Researcher: The starting design is a nanobody against the FKBP-type PPIase domain of trigger factor from Bdellovibrio bacteriovorus. Residues are numbered sequentially along each chain.
Target sequence: GDIAVINFEGFMGGAPLENGSGTDHHLELGAKQFIEGFEDGIVGMKKGETKTLSLKFPDPYHSAELAGKPVEFKVTLNQIKAKVLP
Starting nanobody: QVKLQESGGGLVQPGGSLRLSCASSVPLSNLFEMGWYRQAPGKQRELVAGIDSLHITTYADSVKGRFTISRDDAKNTVFLQMNSLTTEDTAVYYCNALRKIDGRDYYYWGQGTQVTVSS

Predicted structure:
């Protein structure tokens, strides 16, 4: 339920993934709507910590070019917020 | 259950622009990916543009540089900005969403909105 505020950069074969980065991206922990392992990789990170996650895009995926291919995400945890319900 | 409602379709001249909207009944954070598909008469439904929860996008080759998918999580809405339209873009455009629950994929479709490019 908590919100992780993260920076991330995706890399394929050591090259930056075009349009595969984000700054201050808000991620709701527990939603389970992210690339497999992405959310789990963030659990237990400390504020200010940077971690590289070695994952795979799902197959199928909306991008056939990326589907099933390995990817590394360099993730920095900026902040954790409690979810505020309306 | 996820409900999707498209709007913004219509008749436009070649070279014109339209912006499609797809409103979701649930927060976009609850959806693994969303996209726009289109189907012209006698043709299979095809992906036009997609966007996932990390905002990673893809586009069909035929629309690259002309169409832009975007999302506004505060409004639970995904948009398709369509520029430089041609008659080849005439189709019913459908909003689609994927939700993953307990290892299963659940696909949701809107009713579609007609886009007609004609002089």
């Amino acid at each position: 339920g908590d919100i992780a505020v993260i920076n991330f950069e995706g890399f394929m074969g050591g090259a930056p993934l075009e349009n595969g980065s984000g700054t201050d991206h808000h991620l709701e922990l527990g939603a389970k709507q992210f690339i497999e392992g992405f959310e789990d990789g963030i659990v237990g990170m400390k504020k200010g910590e940077t971690k590289t996650l070695s994952l795979k895009f799902p197959d199928p995926y909306h991008s056939a070019e990326l589907a099933g291919k390995p990817v590394e995400f360099k993730v920095t945890l900026n902040q954790i917020k409690a979810k505020v319900l309306p | 259950q996820v409900k999707l409602q498209e709007s913004g379709g219509g008749l436009v001249q070649p070279g014109g622009s339209l912006r499609l909207s797809c409103a979701s009944s649930v927060p976009l954070s609850n959806l693994f990916e969303m996209g726009w598909y289109r189907q012209a008469p006698g043709k299979q439904r095809e992906l036009v543009a997609g966007i996932d929860s990390l905002h990673i996008t893809t586009y069909a080759d035929s629309v690259k540089g002309r169409f832009t998918i975007s999302r506004d999580d505060a409004k639970n809405t995904v948009f398709l900005q369509m520029n430089s339209l041609t008659t080849e873009d005439t189709a019913v455009y459908y909003c689609n969403a994927l939700r993953k629950i307990d290892g299963r994929d659940y696909y949701y479709w809107g009713q579609g909105t007609q886009v007609t490019v004609s002089s």
How does it sit?

Modeller: All that follows, structures and outcomes alike, is computed, not measured. The binder's CDR2 does most of the work. Its Leu54 sits among target Phe8, Phe34, Phe38 and Phe73, and its Ile56 lies against target Phe57. Binder Ser53 makes two hydrogen bonds, from its backbone to target His25 and from its side chain to the backbone of target Gln33. Binder Asp52 bonds to target Tyr61. In CDR1, Phe32 covers target Gln33 to Ile35, Pro58 and Tyr61, while Glu33 bonds to target His62. CDR3 adds a backbone hydrogen bond from Lys100 to target Gln33.

Researcher: Take Leu31Arg/Ser53Arg/Leu54Phe. True or false: relative to the parent, it would favor binding?

Modeller: False; predicted binding is far worse, and the parent stays. The model finds no dependable placement for the variant. Ser53 and Leu54 hold central contacts, and long, charged Arg53 may not fit where small Ser53 did. The three swaps can't be separated.

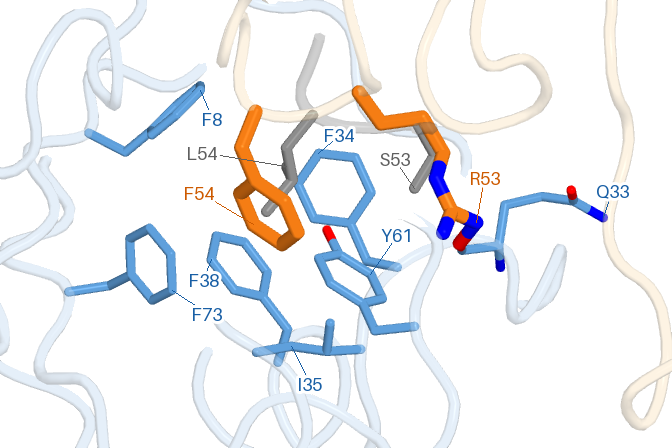
Leu54Phe and Ser53Arg near target Phe8, Gln33, Phe34, Ile35, Phe38, Tyr61 and Phe73; old side chains gray, new ones orange, target blue. Throughout, dashed lines are the polar contacts of just the one model drawn; a bond that most other predictions lack is treated as absent in the text.

Researcher: Now Leu31Ile/His55Thr/Ile56Val, in CDR1 and CDR2. Is this variant worse than the parent?

Modeller: No, it is predicted to be better, and all three swaps carry forward. His55 only grazes the target; Thr55's side chain bonds to the backbones of target Gly20 and Ser21. Val56 keeps Phe57 and adds Tyr61 and His62. Ile31 still just brushes Gln33. The new Thr55 bonds may help, but the gain belongs to the trio.

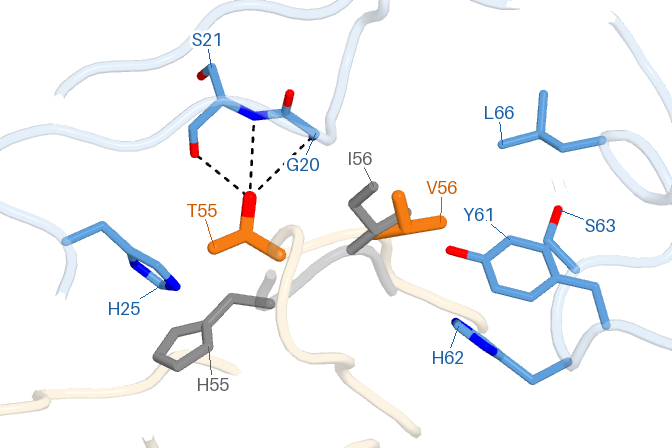
Ile56Val and His55Thr near target Gly20, Ser21, His25, Tyr61, His62, Ser63 and Leu66.

Researcher: One swap in CDR1, Phe32Tyr. Is it likely to strengthen binding?

Modeller: Yes, likely, by the prediction, so Tyr32 joins the parent. The contacts don't say why: the backbone hydrogen bond to target Gln33 remains, while packing against Ile35 is lost. Tyrosine keeps the aromatic ring and adds a hydroxyl.

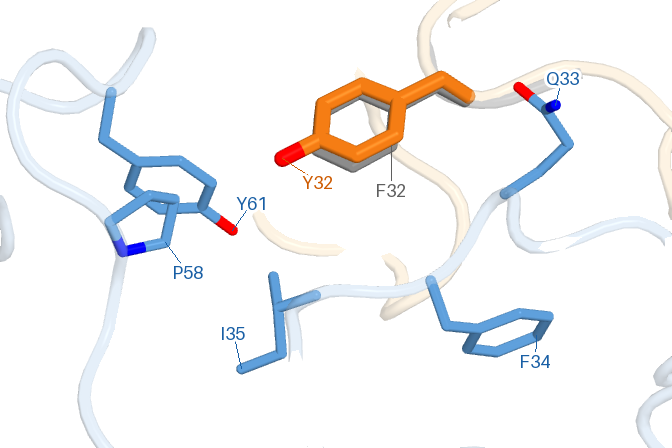
Phe32Tyr near target Gln33, Phe34, Ile35, Pro58 and Tyr61.

Researcher: The next step is Ser29Thr/Ser53Asp/Leu54Tyr. Is it likely to be harmful?

Modeller: Yes, likely very harmful in the prediction; the parent is kept. Its Leu54 lies among four phenylalanines and Ile35 of the target, and its Ser53 holds two hydrogen bonds. The variant has no trustworthy pose. Putting a negative charge at 53 and a polar hydroxyl at 54 probably suits this greasy surface poorly, though the share of each swap is unknown.

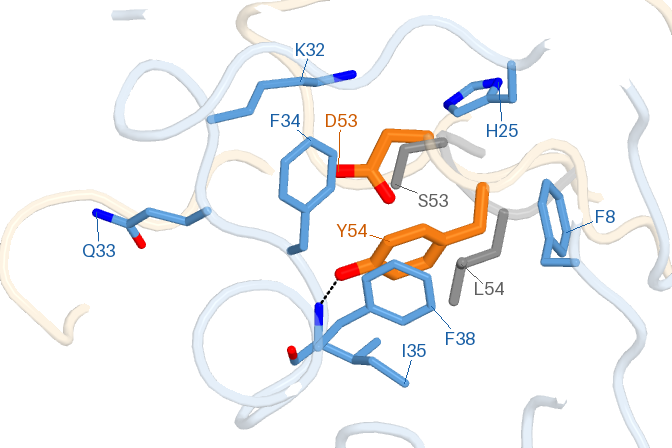
Leu54Tyr and Ser53Asp near target Phe8, His25, Lys32, Gln33, Phe34, Ile35 and Phe38.

Researcher: Categorise Ile31Tyr/Ser53Trp/Thr57Asn: affinity-enhancing, affinity-reducing or affinity-neutral?

Modeller: Affinity-reducing, with a large predicted loss, so nothing carries over. The parent's Thr57 bonds to target Asn19, and Ser53 bonds to His25 and Gln33. No reliable arrangement emerges for the replacements. Trp53 is far bulkier than serine and may crowd the site, but the swaps come as a set.

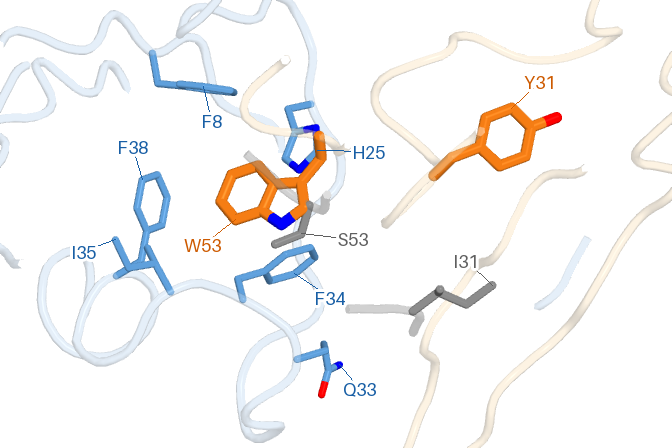
Ser53Trp and Ile31Tyr near target Phe8, His25, Gln33, Phe34, Ile35 and Phe38.

Researcher: Ile31Phe alone, in CDR1. In which direction does it push binding?

Modeller: Downward, by prediction; Ile31 stays. Both side chains make only slight contact with target Gln33. Nearby, binder Asn30 loses its hydrogen bond to target Glu28, while Thr58 gains packing on Ser63. Those small shifts don't clearly account for the loss.

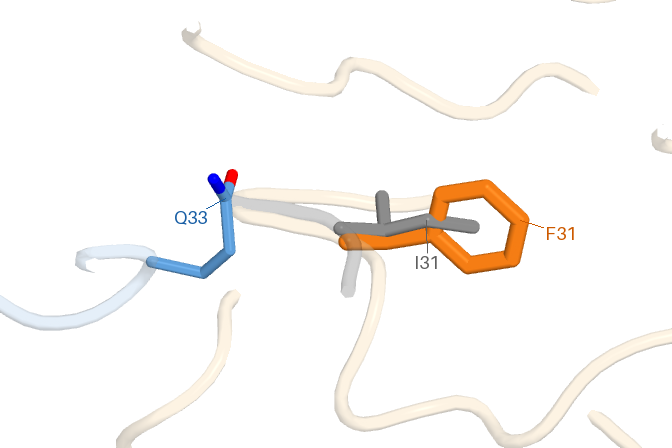
Ile31Phe near target Gln33.

Researcher: True or false: relative to the parent, Ile31Lys/Tyr32Phe/Leu54Ala would favor binding?

Modeller: False; it would strongly disfavor binding, as modelled, and the parent is unchanged. Leu54 fills a hydrophobic site that alanine is too small to fill, which probably contributes. The interface can't be placed with confidence, and Lys31 and Phe32 changed too.

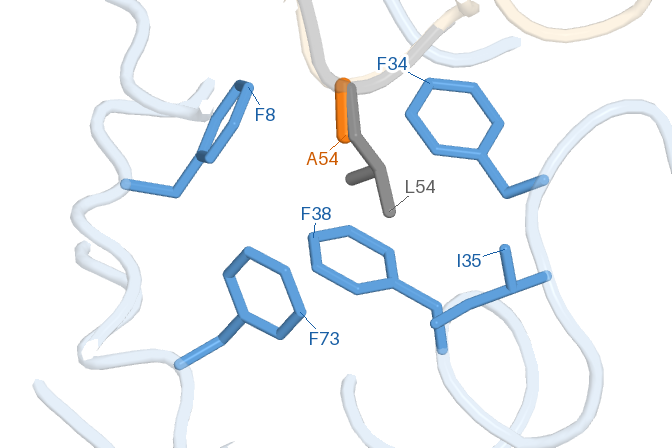
Leu54Ala, laid onto the parent's pose, near target Phe8, Phe34, Ile35, Phe38 and Phe73.

Researcher: Then Tyr32His/Glu33Gln/Val56Ser. Is it worse than the parent?

Modeller: Yes, far worse in the prediction, and the parent holds. It trades the ring facing target Gln33, the acid against His62, and the aliphatic contact with Phe57, Tyr61 and His62. No pose can be relied on. Small, polar Ser56 probably gives up hydrophobic contact, but the blame can't be divided.

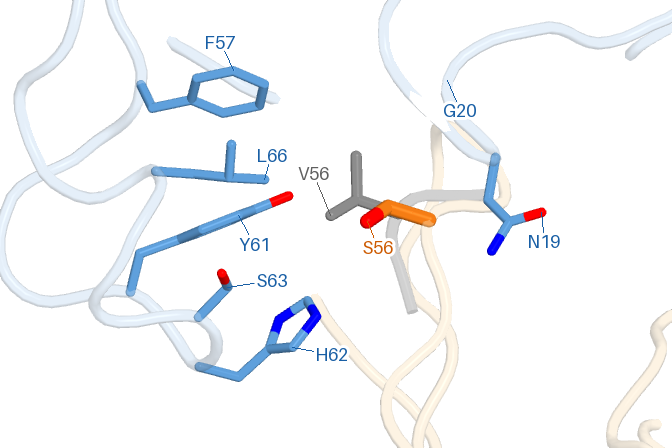
Val56Ser near target Asn19, Gly20, Phe57, Tyr61, His62, Ser63 and Leu66.

Researcher: Asn30Lys/Ile31Val/Arg99Ile touches CDR1 and CDR3. Is it likely to strengthen binding?

Modeller: No, it probably weakens it, so the parent remains. Asn30's hydrogen bond to target Glu28 gives way to packing by Lys30, which also comes near target Lys83. Two positive charges so close may repel. Val31 and Ile99, like the residues they replace, only skim Gln33.

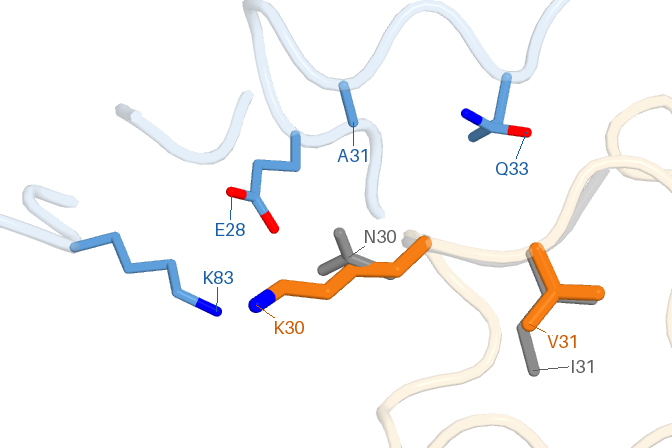
Asn30Lys and Ile31Val near target Glu28, Ala31, Gln33 and Lys83.

Researcher: Val56Ile by itself, in CDR2. Is it likely to be harmful?

Modeller: No, likely neutral on the prediction; the parent keeps Val56. Isoleucine retains the backbone hydrogen bond to target His62 and the packing on Phe57, Tyr61 and His62, and adds Gly20 and Leu66. The two side chains are similar enough that this spot probably accepts either.

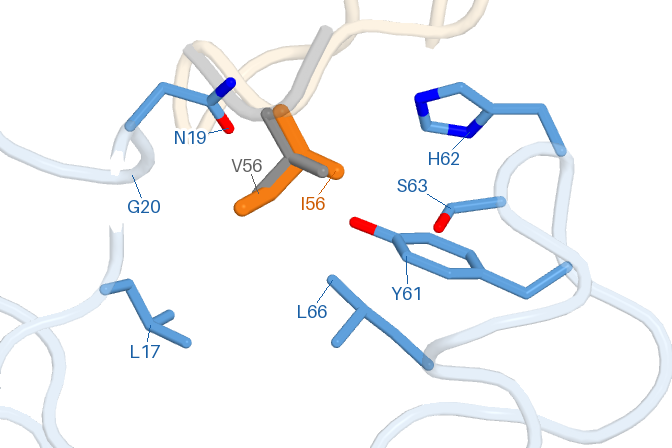
Val56Ile near target Leu17, Asn19, Gly20, Tyr61, His62, Ser63 and Leu66.

Researcher: Categorise Asn30Gly/Glu33Phe/Leu98Glu: enhancing, reducing or neutral?

Modeller: Affinity-reducing, as predicted, and none of it is kept. Gly30 has no side chain to bond target Glu28. Phe33 still packs on His62, but without Glu33's charge, and neighboring Asp52 loses its packing on Tyr61. Glu98 grazes Gln33 much as Leu98 did. Any of these losses may matter; the set doesn't say which.

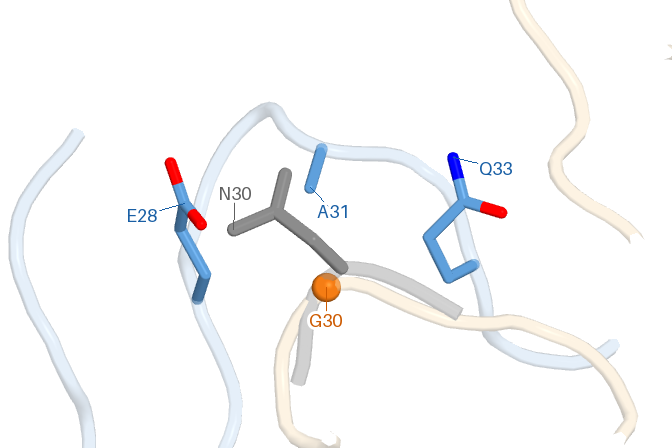
Asn30Gly near target Glu28, Ala31 and Gln33.

Researcher: Asp52Glu/Ser53Gly/Arg99Glu: in which direction does it push binding?

Modeller: Downward, and steeply, in the model; the parent stands. Asp52 bonds to target Tyr61, and Ser53's side chain bonds to the backbone of Gln33. Gly53 cannot make that side-chain bond, a probable part of the loss. Glu52 keeps the charge on a longer arm, and Glu99 reverses one. The resulting pose is too uncertain to read further.

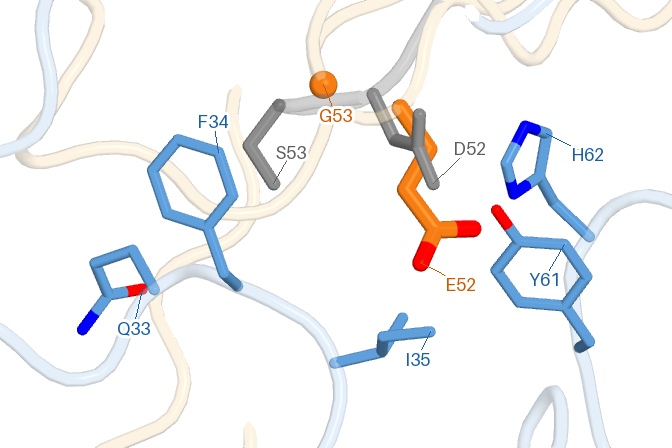
Ser53Gly and Asp52Glu, laid onto the parent's pose, near target Gln33, Phe34, Ile35, Tyr61 and His62.

Researcher: True or false: relative to the parent, Ser29Ile/Ile31His/Leu54Ile would favor binding?

Modeller: False; binding is predicted to be far weaker, so the parent persists. Yet Ile54 touches the same five target residues as Leu54, and Glu33 gains a hydrogen bond to His62. Asn30 loses its bond to Glu28, and Ser29's packing on His26 and Leu27 thins out. The contacts don't explain so large a drop.

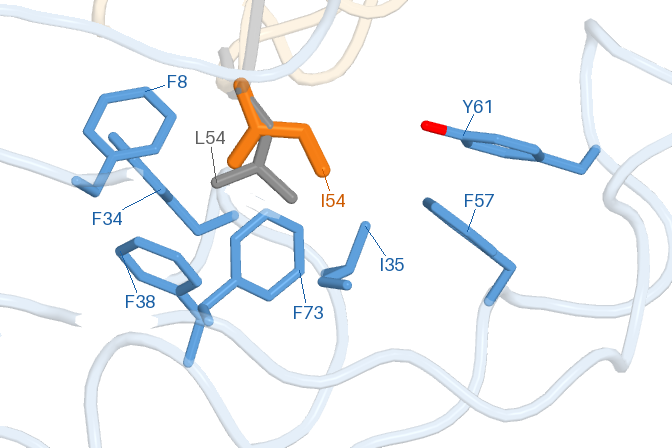
Leu54Ile near target Phe8, Phe34, Ile35, Phe38, Phe57, Tyr61 and Phe73.

Researcher: In CDR3, Arg99Tyr alone. Is it worse than the parent?

Modeller: Yes, it is worse by prediction; Arg99 stays. Both residues make only glancing contact with target Gln33, so the contacts offer no reason. The swap does remove a positive charge.

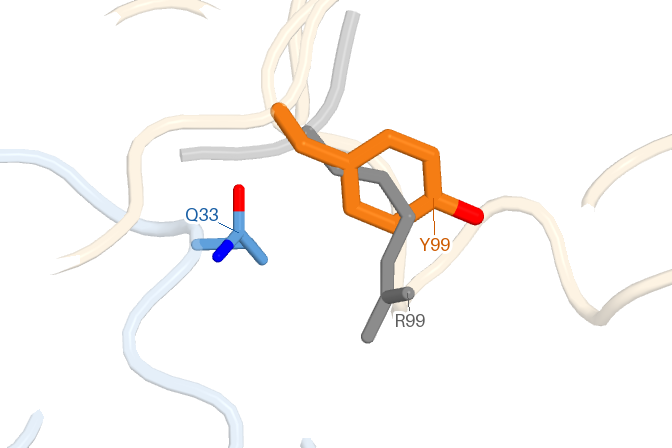
Arg99Tyr near target Gln33.

Researcher: Tyr32Phe/Val56Ile/Thr58Gly. Is it likely to strengthen binding?

Modeller: Yes, likely, and all three swaps enter the parent. Phe32 keeps its backbone bond to target Gln33 and adds packing on Phe34 and Pro58. Ile56 now reaches Phe73. Gly58 touches less than Thr58 did, but Glu33 bonds to His62, framework Leu47 packs there too, and framework Lys64 forms a salt bridge with target Glu65. The bonds from Asn30 and Thr55 disappear, so neither is indispensable. The smaller residue at 58 may allow a closer fit, though no variant isolates it.

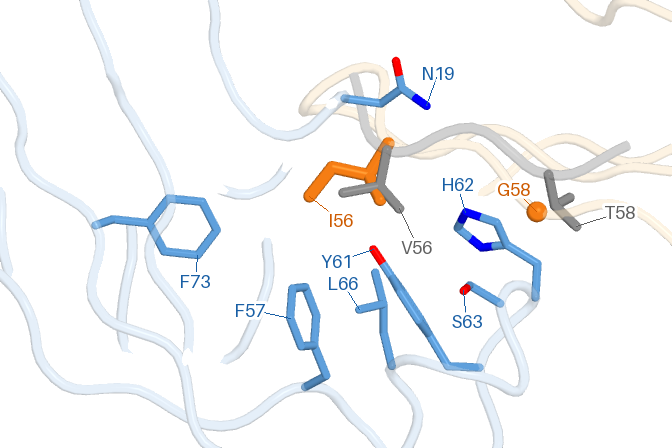
Val56Ile and Thr58Gly near target Asn19, Phe57, Tyr61, His62, Ser63, Leu66 and Phe73.

Researcher: Tyr107Phe, in CDR3. Is it likely to be harmful?

Modeller: No, likely neutral, and the parent keeps Tyr107. Neither side chain has a steady contact with the target, so losing the hydroxyl probably costs nothing there.

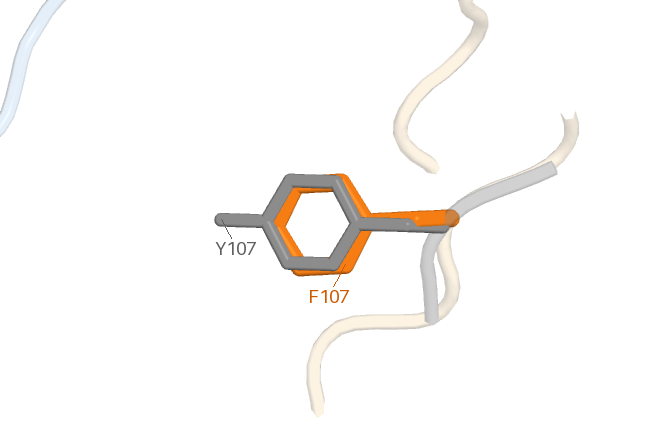
Tyr107Phe, with no target residue close enough to be drawn.

Researcher: Categorise Phe32Tyr/Ile51Tyr/Leu54Met.

Modeller: Affinity-reducing, by prediction; the parent is retained. Met54 loses target Phe8 and Phe38, Ser53 loses both its hydrogen bonds, and residue 32 loses its backbone bond to Gln33. Thr55 regains bonds to Gly20 and Ser21, but that probably doesn't compensate. The swaps share the result.

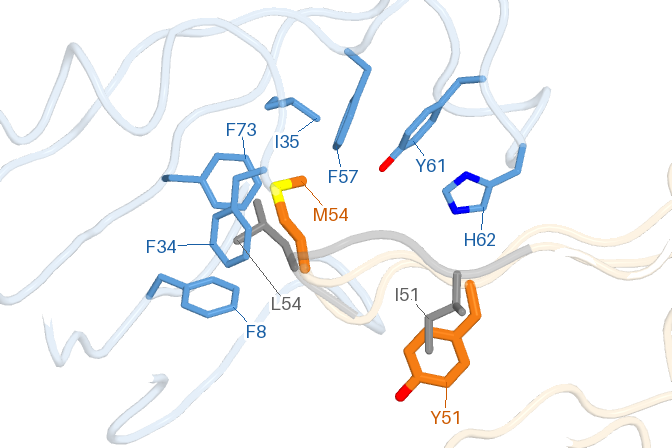
Leu54Met and Ile51Tyr near target Phe8, Phe34, Ile35, Phe57, Tyr61, His62 and Phe73.

Researcher: Asp52Ala alone, in CDR2. In which direction does it push binding?

Modeller: Downward, by a wide predicted margin, so Asp52 stays. Alanine cannot make the hydrogen bond to target Tyr61 and only grazes Tyr61 and His62. Ile56 also loses its packing on Tyr61. Here one swap carries the whole effect, and the lost polar contact is the likely reason.

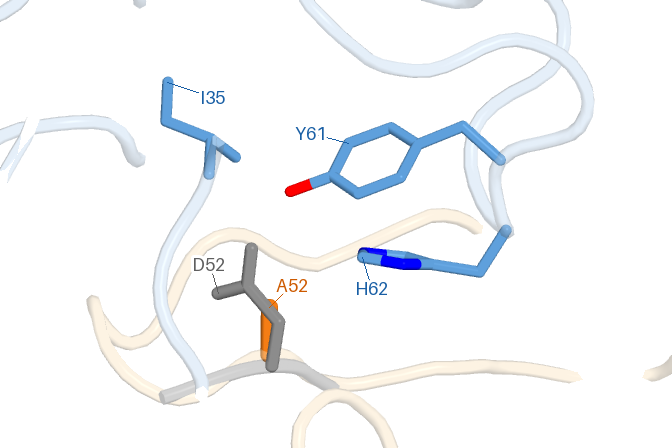
Asp52Ala near target Ile35, Tyr61 and His62.

Researcher: So which design comes out best?

Modeller: The parent from the Tyr32Phe/Val56Ile/Thr58Gly step, predicted to bind far better than the start, with a moderately confident interface.
Best design: QVKLQESGGGLVQPGGSLRLSCASSVPLSNIFEMGWYRQAPGKQRELVAGIDSLTITGYADSVKGRFTISRDDAKNTVFLQMNSLTTEDTAVYYCNALRKIDGRDYYYWGQGTQVTVSS
Phe32 and Ile56 are back to their starting identities, so its net changes are Leu31Ile, His55Thr and Thr58Gly.

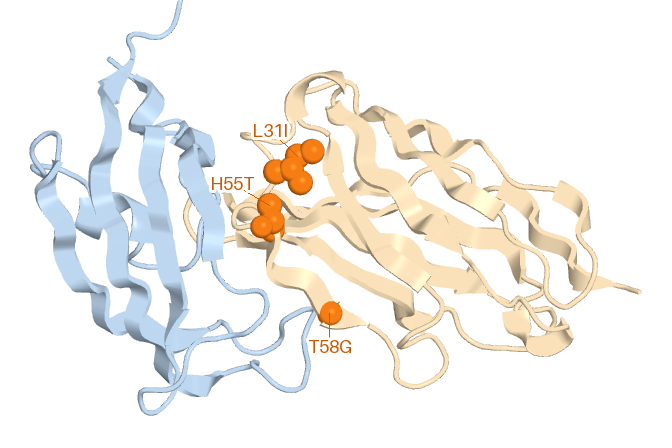
The whole final complex, target pale blue and binder pale orange, with side chains that differ from the start as orange spheres.

Researcher: What does this target want from a binder?

Modeller: The predictions favor a greasy CDR2 tip framed by precise polar contacts. At 54, keep leucine among the target's phenylalanines: Phe, Tyr, Ala, Ile and Met all sit in losing sets, though none was tried alone. At 53, keep small serine; Arg, Asp, Trp and Gly all fall in sets with large losses. Asp52 has the clearest case, since alanine alone is costly, and even glutamate appears in a poor set.

At 56, Val and Ile look interchangeable, while Ser is suspect. At 32, keep an aromatic ring; whether Tyr or Phe is better seems to depend on its surroundings. Glu33 suits target His62, though its replacements were never isolated. Ile31 and Arg99 are worth keeping despite slight contact, as Phe31 and Tyr99 each lose alone. Gly58 is promising but unproven by itself. Avoid adding positive charge near target Lys83, and note that binder Asp61 already lies close to target Glu65, a like charge that might be worth relieving.